Editing a minibinder against D,D-heptose 1,7-bisphosphate phosphatase

The target is bacterial D,D-heptose 1,7-bisphosphate phosphatase.

Target sequence: MTKALFLDRDGIINVDHGYVCDIEEFEFTKGIFELLQLFTQEGYLLFIVTNQSGIGRGYYSQEAFEVLTEWMINTLHDNGIEIQEVQYCPHAPKEKCYCRKPQTGMIDEILKKYTIDLKHSWMIGDKQSDIDLTRNAHIGSSIAIGDRQFQNYDYSFASIQACTEYLQKNIALLSK

Starting binder: RELTAEEFREIIAAMERVFRTHDLSSRELKALFKNLARVYRAVKRSRRLSEEEKEALYDRIYELKKLIRIALERKRRAAQ

This is the structural model for those sequences.
Amino acid sequence: MTKALFLDRDGIINVDHGYVCDIEEFEFTKGIFELLQLFTQEGYLLFIVTNQSGIGRGYYSQEAFEVLTEWMINTLHDNGIEIQEVQYCPHAPKEKCYCRKPQTGMIDEILKKYTIDLKHSWMIGDKQSDIDLTRNAHIGSSIAIGDRQFQNYDYSFASIQACTEYLQKNIALLSK
Amino acid sequence: RELTAEEFREIIAAMERVFRTHDLSSRELKALFKNLARVYRAVKRSRRLSEEEKEALYDRIYELKKLIRIALERKRRAAQ
Repeated sequence: MTKALFLDRDGIINVDHGYVCDIEEFEFTKGIFELLQLFTQEGYLLFIVTNQSGIGRGYYSQEAFEVLTEWMINTLHDNGIEIQEVQYCPHAPKEKCYCRKPQTGMIDEILKKYTIDLKHSWMIGDKQSDIDLTRNAHIGSSIAIGDRQFQNYDYSFASIQACTEYLQKNIALLSK
Repeated sequence: RELTAEEFREIIAAMERVFRTHDLSSRELKALFKNLARVYRAVKRSRRLSEEEKEALYDRIYELKKLIRIALERKRRAAQ
């Protein structure tokens, strides 16, 4: 079984400018390349799991999201980071579905394809729903990013850069 | 201190007026776009606003963002 890193996109990989749907607006967060390189070097498979309600709201098309995602994946790849799979929930918040975080549907789809050591895997997110998903899917550790009041997290940092710096100094946390 | 929903509406309305009443350059449109993103993040982070208030503000923010994108595309085409 392989360890995984499960990542939110908005607020974690890119700065959350609100319904980011094109390349011109996509801004990588400071320190994210170093963070993902660290997990890659430690042998983790990297997965993106993202709520994309802008699709269900009609703000942008699934095709626009897919074009942006392909560009993001290629950019990460050019920096030594392979995203194994992107799972997204296209539904507006009030629609009934099984994929919108903190429900486990996106994680469940990944587990159909990959044998993951969930107990030694990580979730990084900036919303309470990411932390709740960690528990609902039995993922071993959660990292909460930002200045919100979070509940039931394992680690919390003010920014991606702060998280990256901490883990660089504490690499043994990732080797377990 | 956190802003009220009315204060957020006033900020957004001011940005809408600037967009509507001026022939903004590409640089000015990009600056307005960045300022709108800051407002979005402040709304999203708010502990004071209800989810209903946030949803209404998100819709209004998105509509202005869409208009700015259209204006930027027009400027880009005019420069070709």

All structures and binding outcomes here are computed predictions, not measurements.

The first candidate is Y62F. The binder's Y62, on helix 3, packs against target Y59 and hydrogen bonds to its backbone. Predicted affinity is neither gained nor lost, so the starting design remains the baseline. F62 keeps the packing without the hydrogen bond, which suggests that the ring matters more than the hydroxyl.

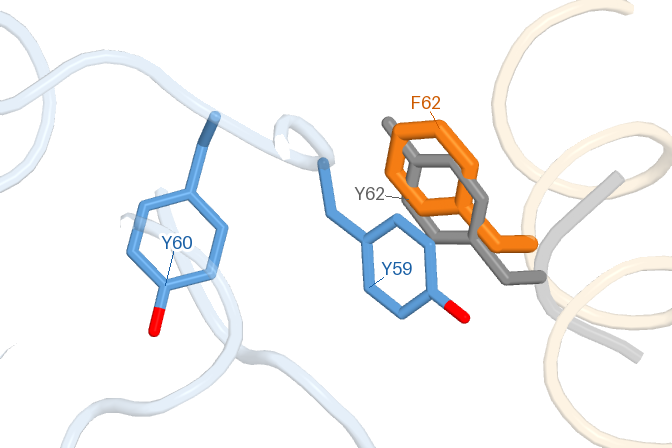
Y62F beside target Y59 and Y60, with the old side chain in gray, the new one in orange and target residues in blue. Each close-up shows one of several predicted models, with close polar atoms joined by dashes; the discussion ignores those that don't recur across predictions.

Next is Y40R, on helix 2, where the binder's tyrosine lies against the target loop of D16, H17, G18 and Y19. Predicted binding is greatly diminished, and the edit is dropped. The complex cannot be modelled with confidence, so there are no new contacts to read. A flexible, charged arginine is probably a poor substitute for a broad ring resting on this loop.

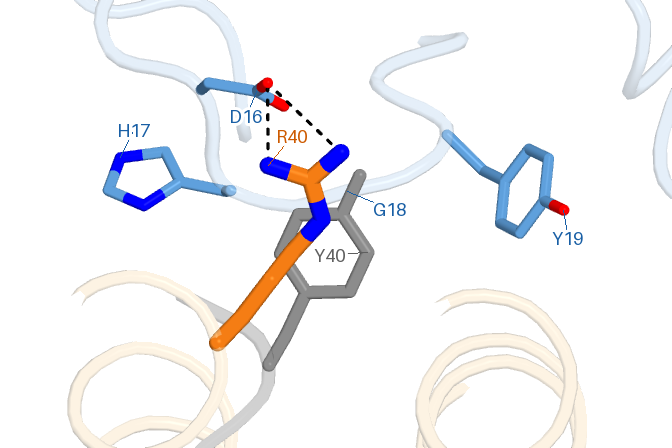
Y40R with target D16, H17, G18 and Y19.

K30R/F33L changes two places on helix 2. The binder's K30 has no consistent contact, while F33 packs against target E25. Computed against the baseline, the outcome is flat for binding, and neither edit is kept. Neither R30 nor L33 engages the target steadily, so the phenylalanine's contact seems dispensable.

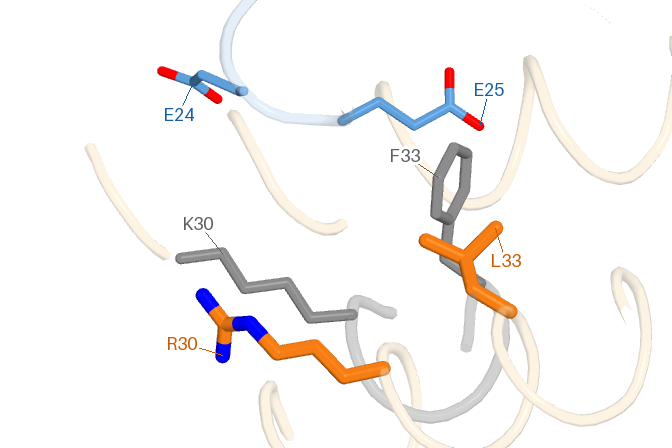
K30R/F33L near target E24 and E25.

R47L replaces a binder loop arginine that rests against target Q149. Predicted recognition of the target is about equal to that of the baseline, which stays. L47 makes no lasting contact, suggesting that the touch on Q149 contributes little.

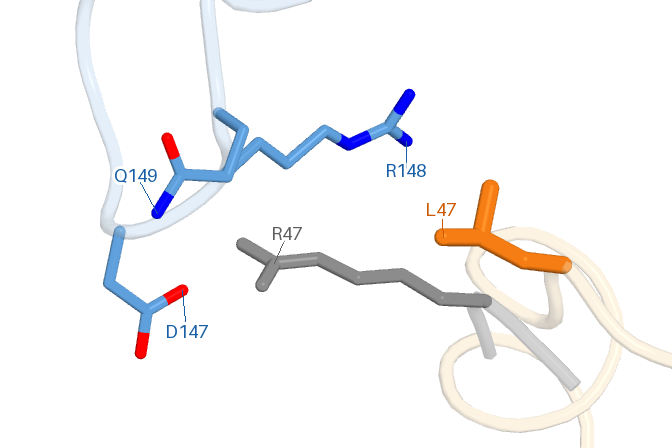
R47L near target D147, R148 and Q149.

K65A removes a helix 3 lysine that hydrogen bonds to the backbone of target G18 and forms a salt bridge with target E25. This variant should bind less tightly than the baseline, and it is set aside. No reliable placement of the binder emerges. Alanine has neither the reach nor the charge for the lysine's interactions, which likely explains the loss.

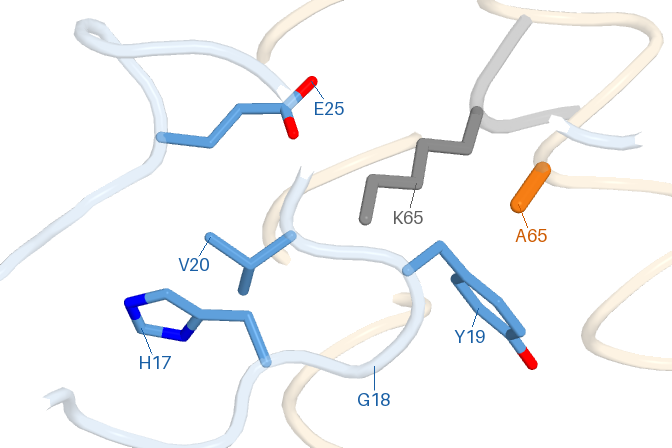
K65A with target H17, G18, Y19, V20 and E25.

Y62W returns to the binder tyrosine that packs on target Y59 and bonds to its backbone. Predicted affinity is gained, and Y62W becomes the baseline. W62 gives up the hydrogen bond but packs against both Y19 and Y59 of the target. Since phenylalanine loses that bond with no apparent effect, the gain plausibly comes from reaching Y19 as well.

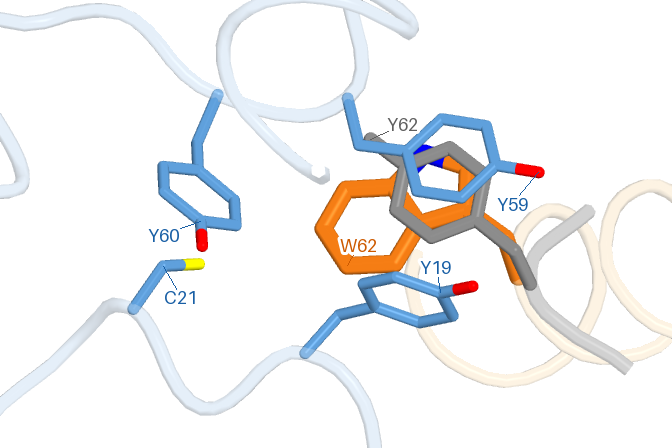
Y62W with target Y19, C21, Y59 and Y60.

K65R swaps one positive side chain for another. In this baseline, the binder's K65 hydrogen bonds to the backbone of target H17 and G18 and pairs with target E25. Predicted binding is diminished, so lysine stays. As with alanine, the docking is too uncertain to interpret. Charge alone appears insufficient: lysine's compact ammonium group may fit between the backbone carbonyls and the glutamate in a way that arginine's wide, flat tip cannot.

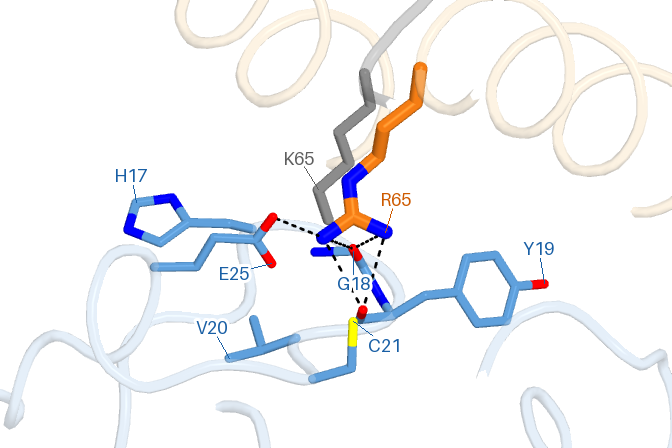
K65R with target H17, G18, Y19, V20, C21 and E25.

E55D shortens a helix 3 glutamate that forms a salt bridge with target R57. The computed outcome is positive for binding, and the baseline now carries E55D/Y62W. D55 keeps the bridge to R57 and adds one to target K94. The shorter side chain may hold its carboxylate in a better position near these basic residues, with less flexibility to lose on binding.

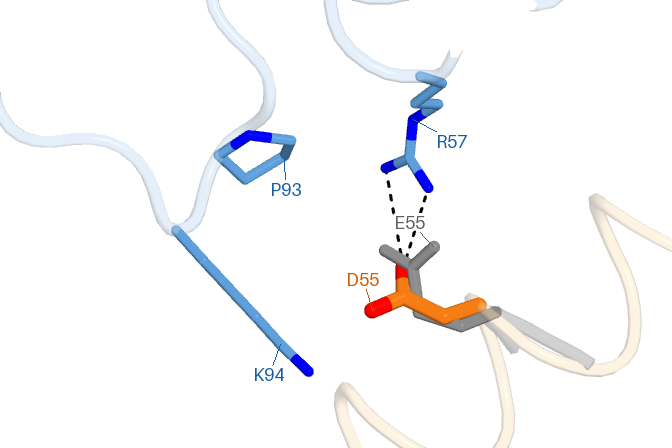
E55D with target R57, P93 and K94.

Y40L replaces the binder tyrosine that, in this baseline, packs on target G18 and Y19. Predicted recognition is poorer than in the baseline, and the edit is not kept. L40 touches the same residues. Elsewhere, binder W62 gains a hydrogen bond to the backbone of target Y59, and binder K44 no longer sits near the like charge of target K127, so the contacts do not explain the loss. Taken with Y40R, the result suggests that this loop prefers a flat aromatic surface.

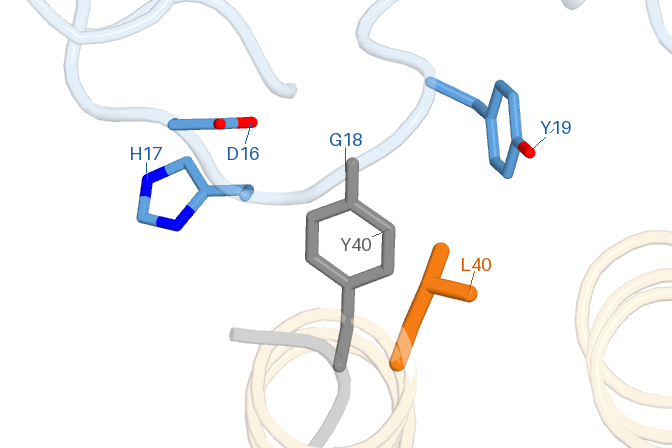
Y40L with target D16, H17, G18 and Y19.

F33R/W62M edits both contacting helices. The binder's F33 packs on target E25, and W62 on target Y19 and Y59. The variant should bind more tightly than the baseline and replaces it, giving F33R/E55D/Y62M relative to the start. R33 forms a salt bridge with target E24, and M62 keeps the packing on both tyrosines. Binder R69, meanwhile, loses its bridge to target E25. Arginine suits this acidic patch, and flexible methionine can settle against aromatic rings, but neither edit is tested alone, so the credit cannot be divided.

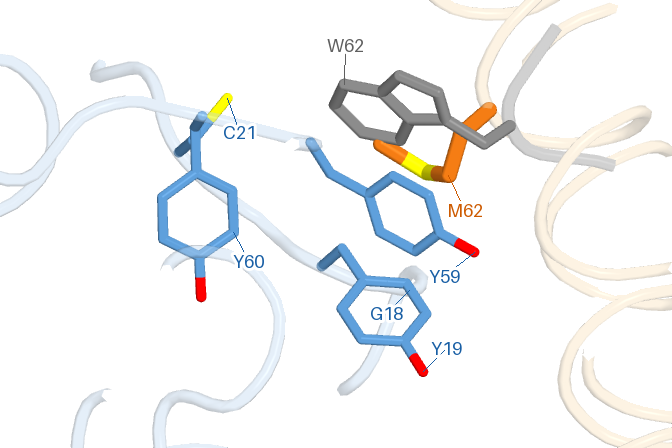
The W62M edit with target G18, Y19, C21, Y59 and Y60.

In R45T/E52A, the binder's R45, on helix 2, starts out in a salt bridge with target D147, while E52, on helix 3, has no steady partner. Predicted affinity is neither gained nor lost, and the baseline is unchanged. T45 only grazes target R148, and A52 remains out of contact. The D147 bridge may be worth little, though the second edit could mask a cost.

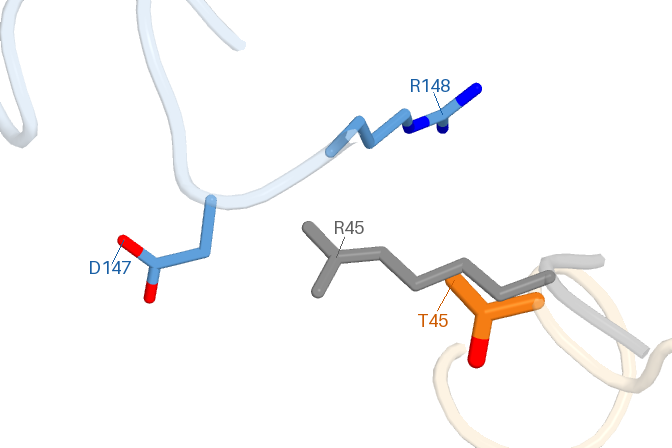
The R45T edit near target D147 and R148.

R45T on its own takes away the same arginine that pairs with target D147. Predicted binding is preserved, and the edit is not carried forward. T45 has no stable contact. Hydrogen bonds from binder R41 to the backbone of target D16 and from binder K65 to the backbone of target H17 also disappear. The D147 bridge therefore looks optional, as solvent-exposed charge pairs often are.

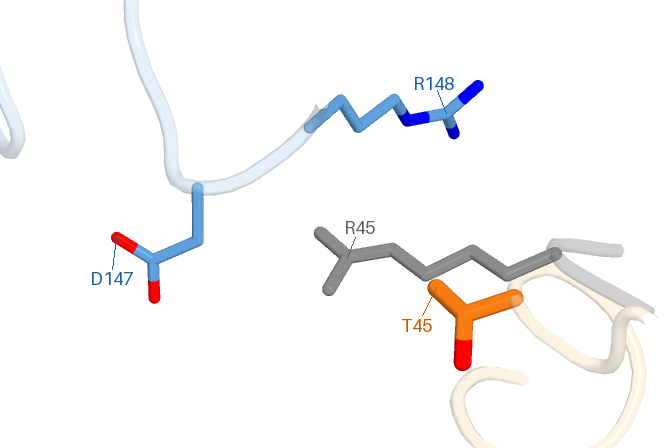
R45T alone, near target D147 and R148.

A37K puts a long, charged side chain on helix 2, where the binder's alanine packs against target H17. The computed outcome is strongly negative for binding, so alanine stays. K37 still touches H17, while the bonds from binder R41 and K65 to the backbone of target D16 and H17 are lost. Those also vanish with R45T at no evident cost, so they cannot by themselves explain the drop. More likely, lysine crowds a spot where the helix sits close to the histidine.

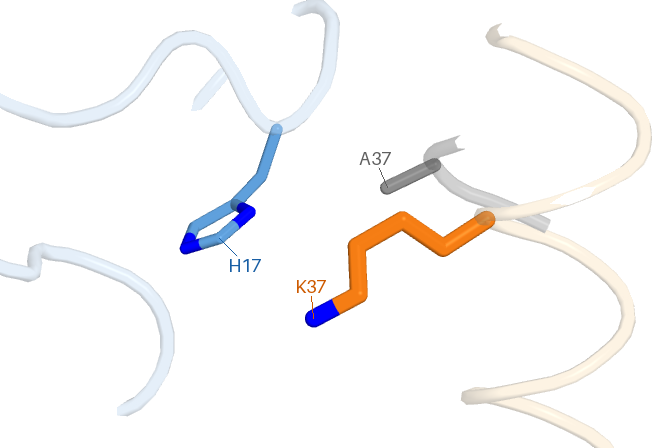
A37K beside target H17.

R1S changes the binder's N-terminal residue, which has no regular contact with the target. Predicted recognition is about equal to that of the baseline, and the edit is left out. S1 makes no contact either, as expected of a position away from the interface.

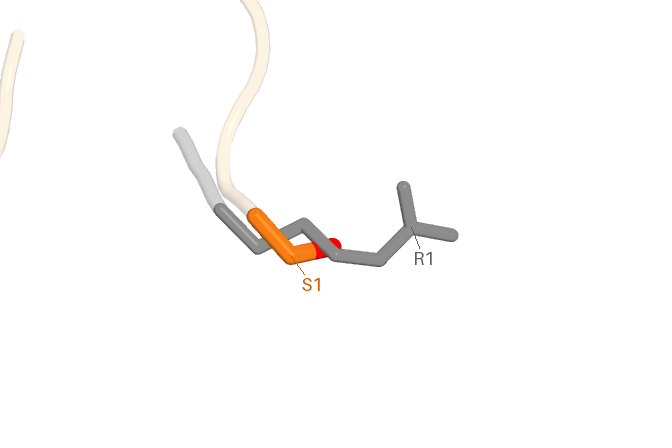
R1S, with no target residue close enough to be drawn.

K30Y replaces a helix 2 lysine that, in this baseline, just brushes target E24. The variant should bind about as well as the baseline, which is retained. Y30 packs against E24, while binder K65 loses its bond to the backbone of target H17. Extra packing at this edge seems to bring no net benefit.

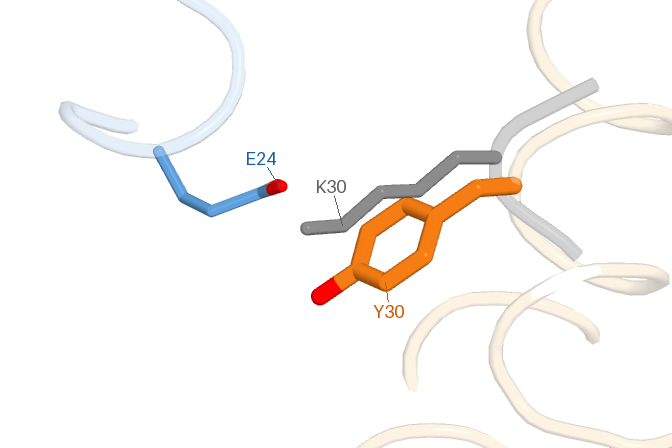
K30Y beside target E24.

The best design overall is F33R/E55D/Y62M. It is predicted to bind far better than the starting design, and its interface is modelled with confidence.

Final binder: RELTAEEFREIIAAMERVFRTHDLSSRELKALRKNLARVYRAVKRSRRLSEEEKDALYDRIMELKKLIRIALERKRRAAQ

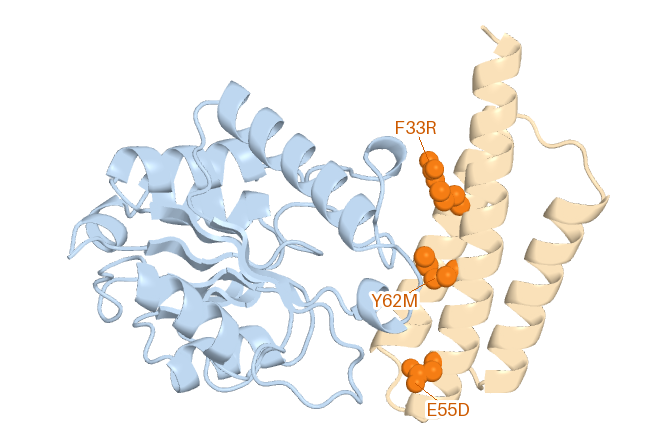
The final complex, with the target in pale blue, the binder in pale orange and side chains that differ from the start as orange spheres.

The predictions favor a binder whose helices 2 and 3 fit closely against the target's D16 to Y19 loop and nearby Y59. On the binder, that means a small residue at 37 facing target H17, tyrosine at 40 lying on the loop, and lysine at 65 reaching both the loop backbone and target E25. Position 62 does best with a hydrophobic side chain that touches both target Y19 and Y59, as tryptophan and methionine do, and it needs no hydroxyl. Binder Y58 packs on the same tyrosines, though it is never varied.

Around this core, the predictions favor aspartate at binder position 55 opposite target R57. Its bridge to target K94 is absent from the final model, so that contact is less certain. Arginine at 33, opposite target E24, is favored with the caveat that it arrives together with M62. Binder positions 1, 30, 45, 47 and 52 tolerate the edits tried without a predicted gain. The things to avoid are a long, charged residue at 37, loss of the ring at 40, and replacing the lysine at 65, even with arginine.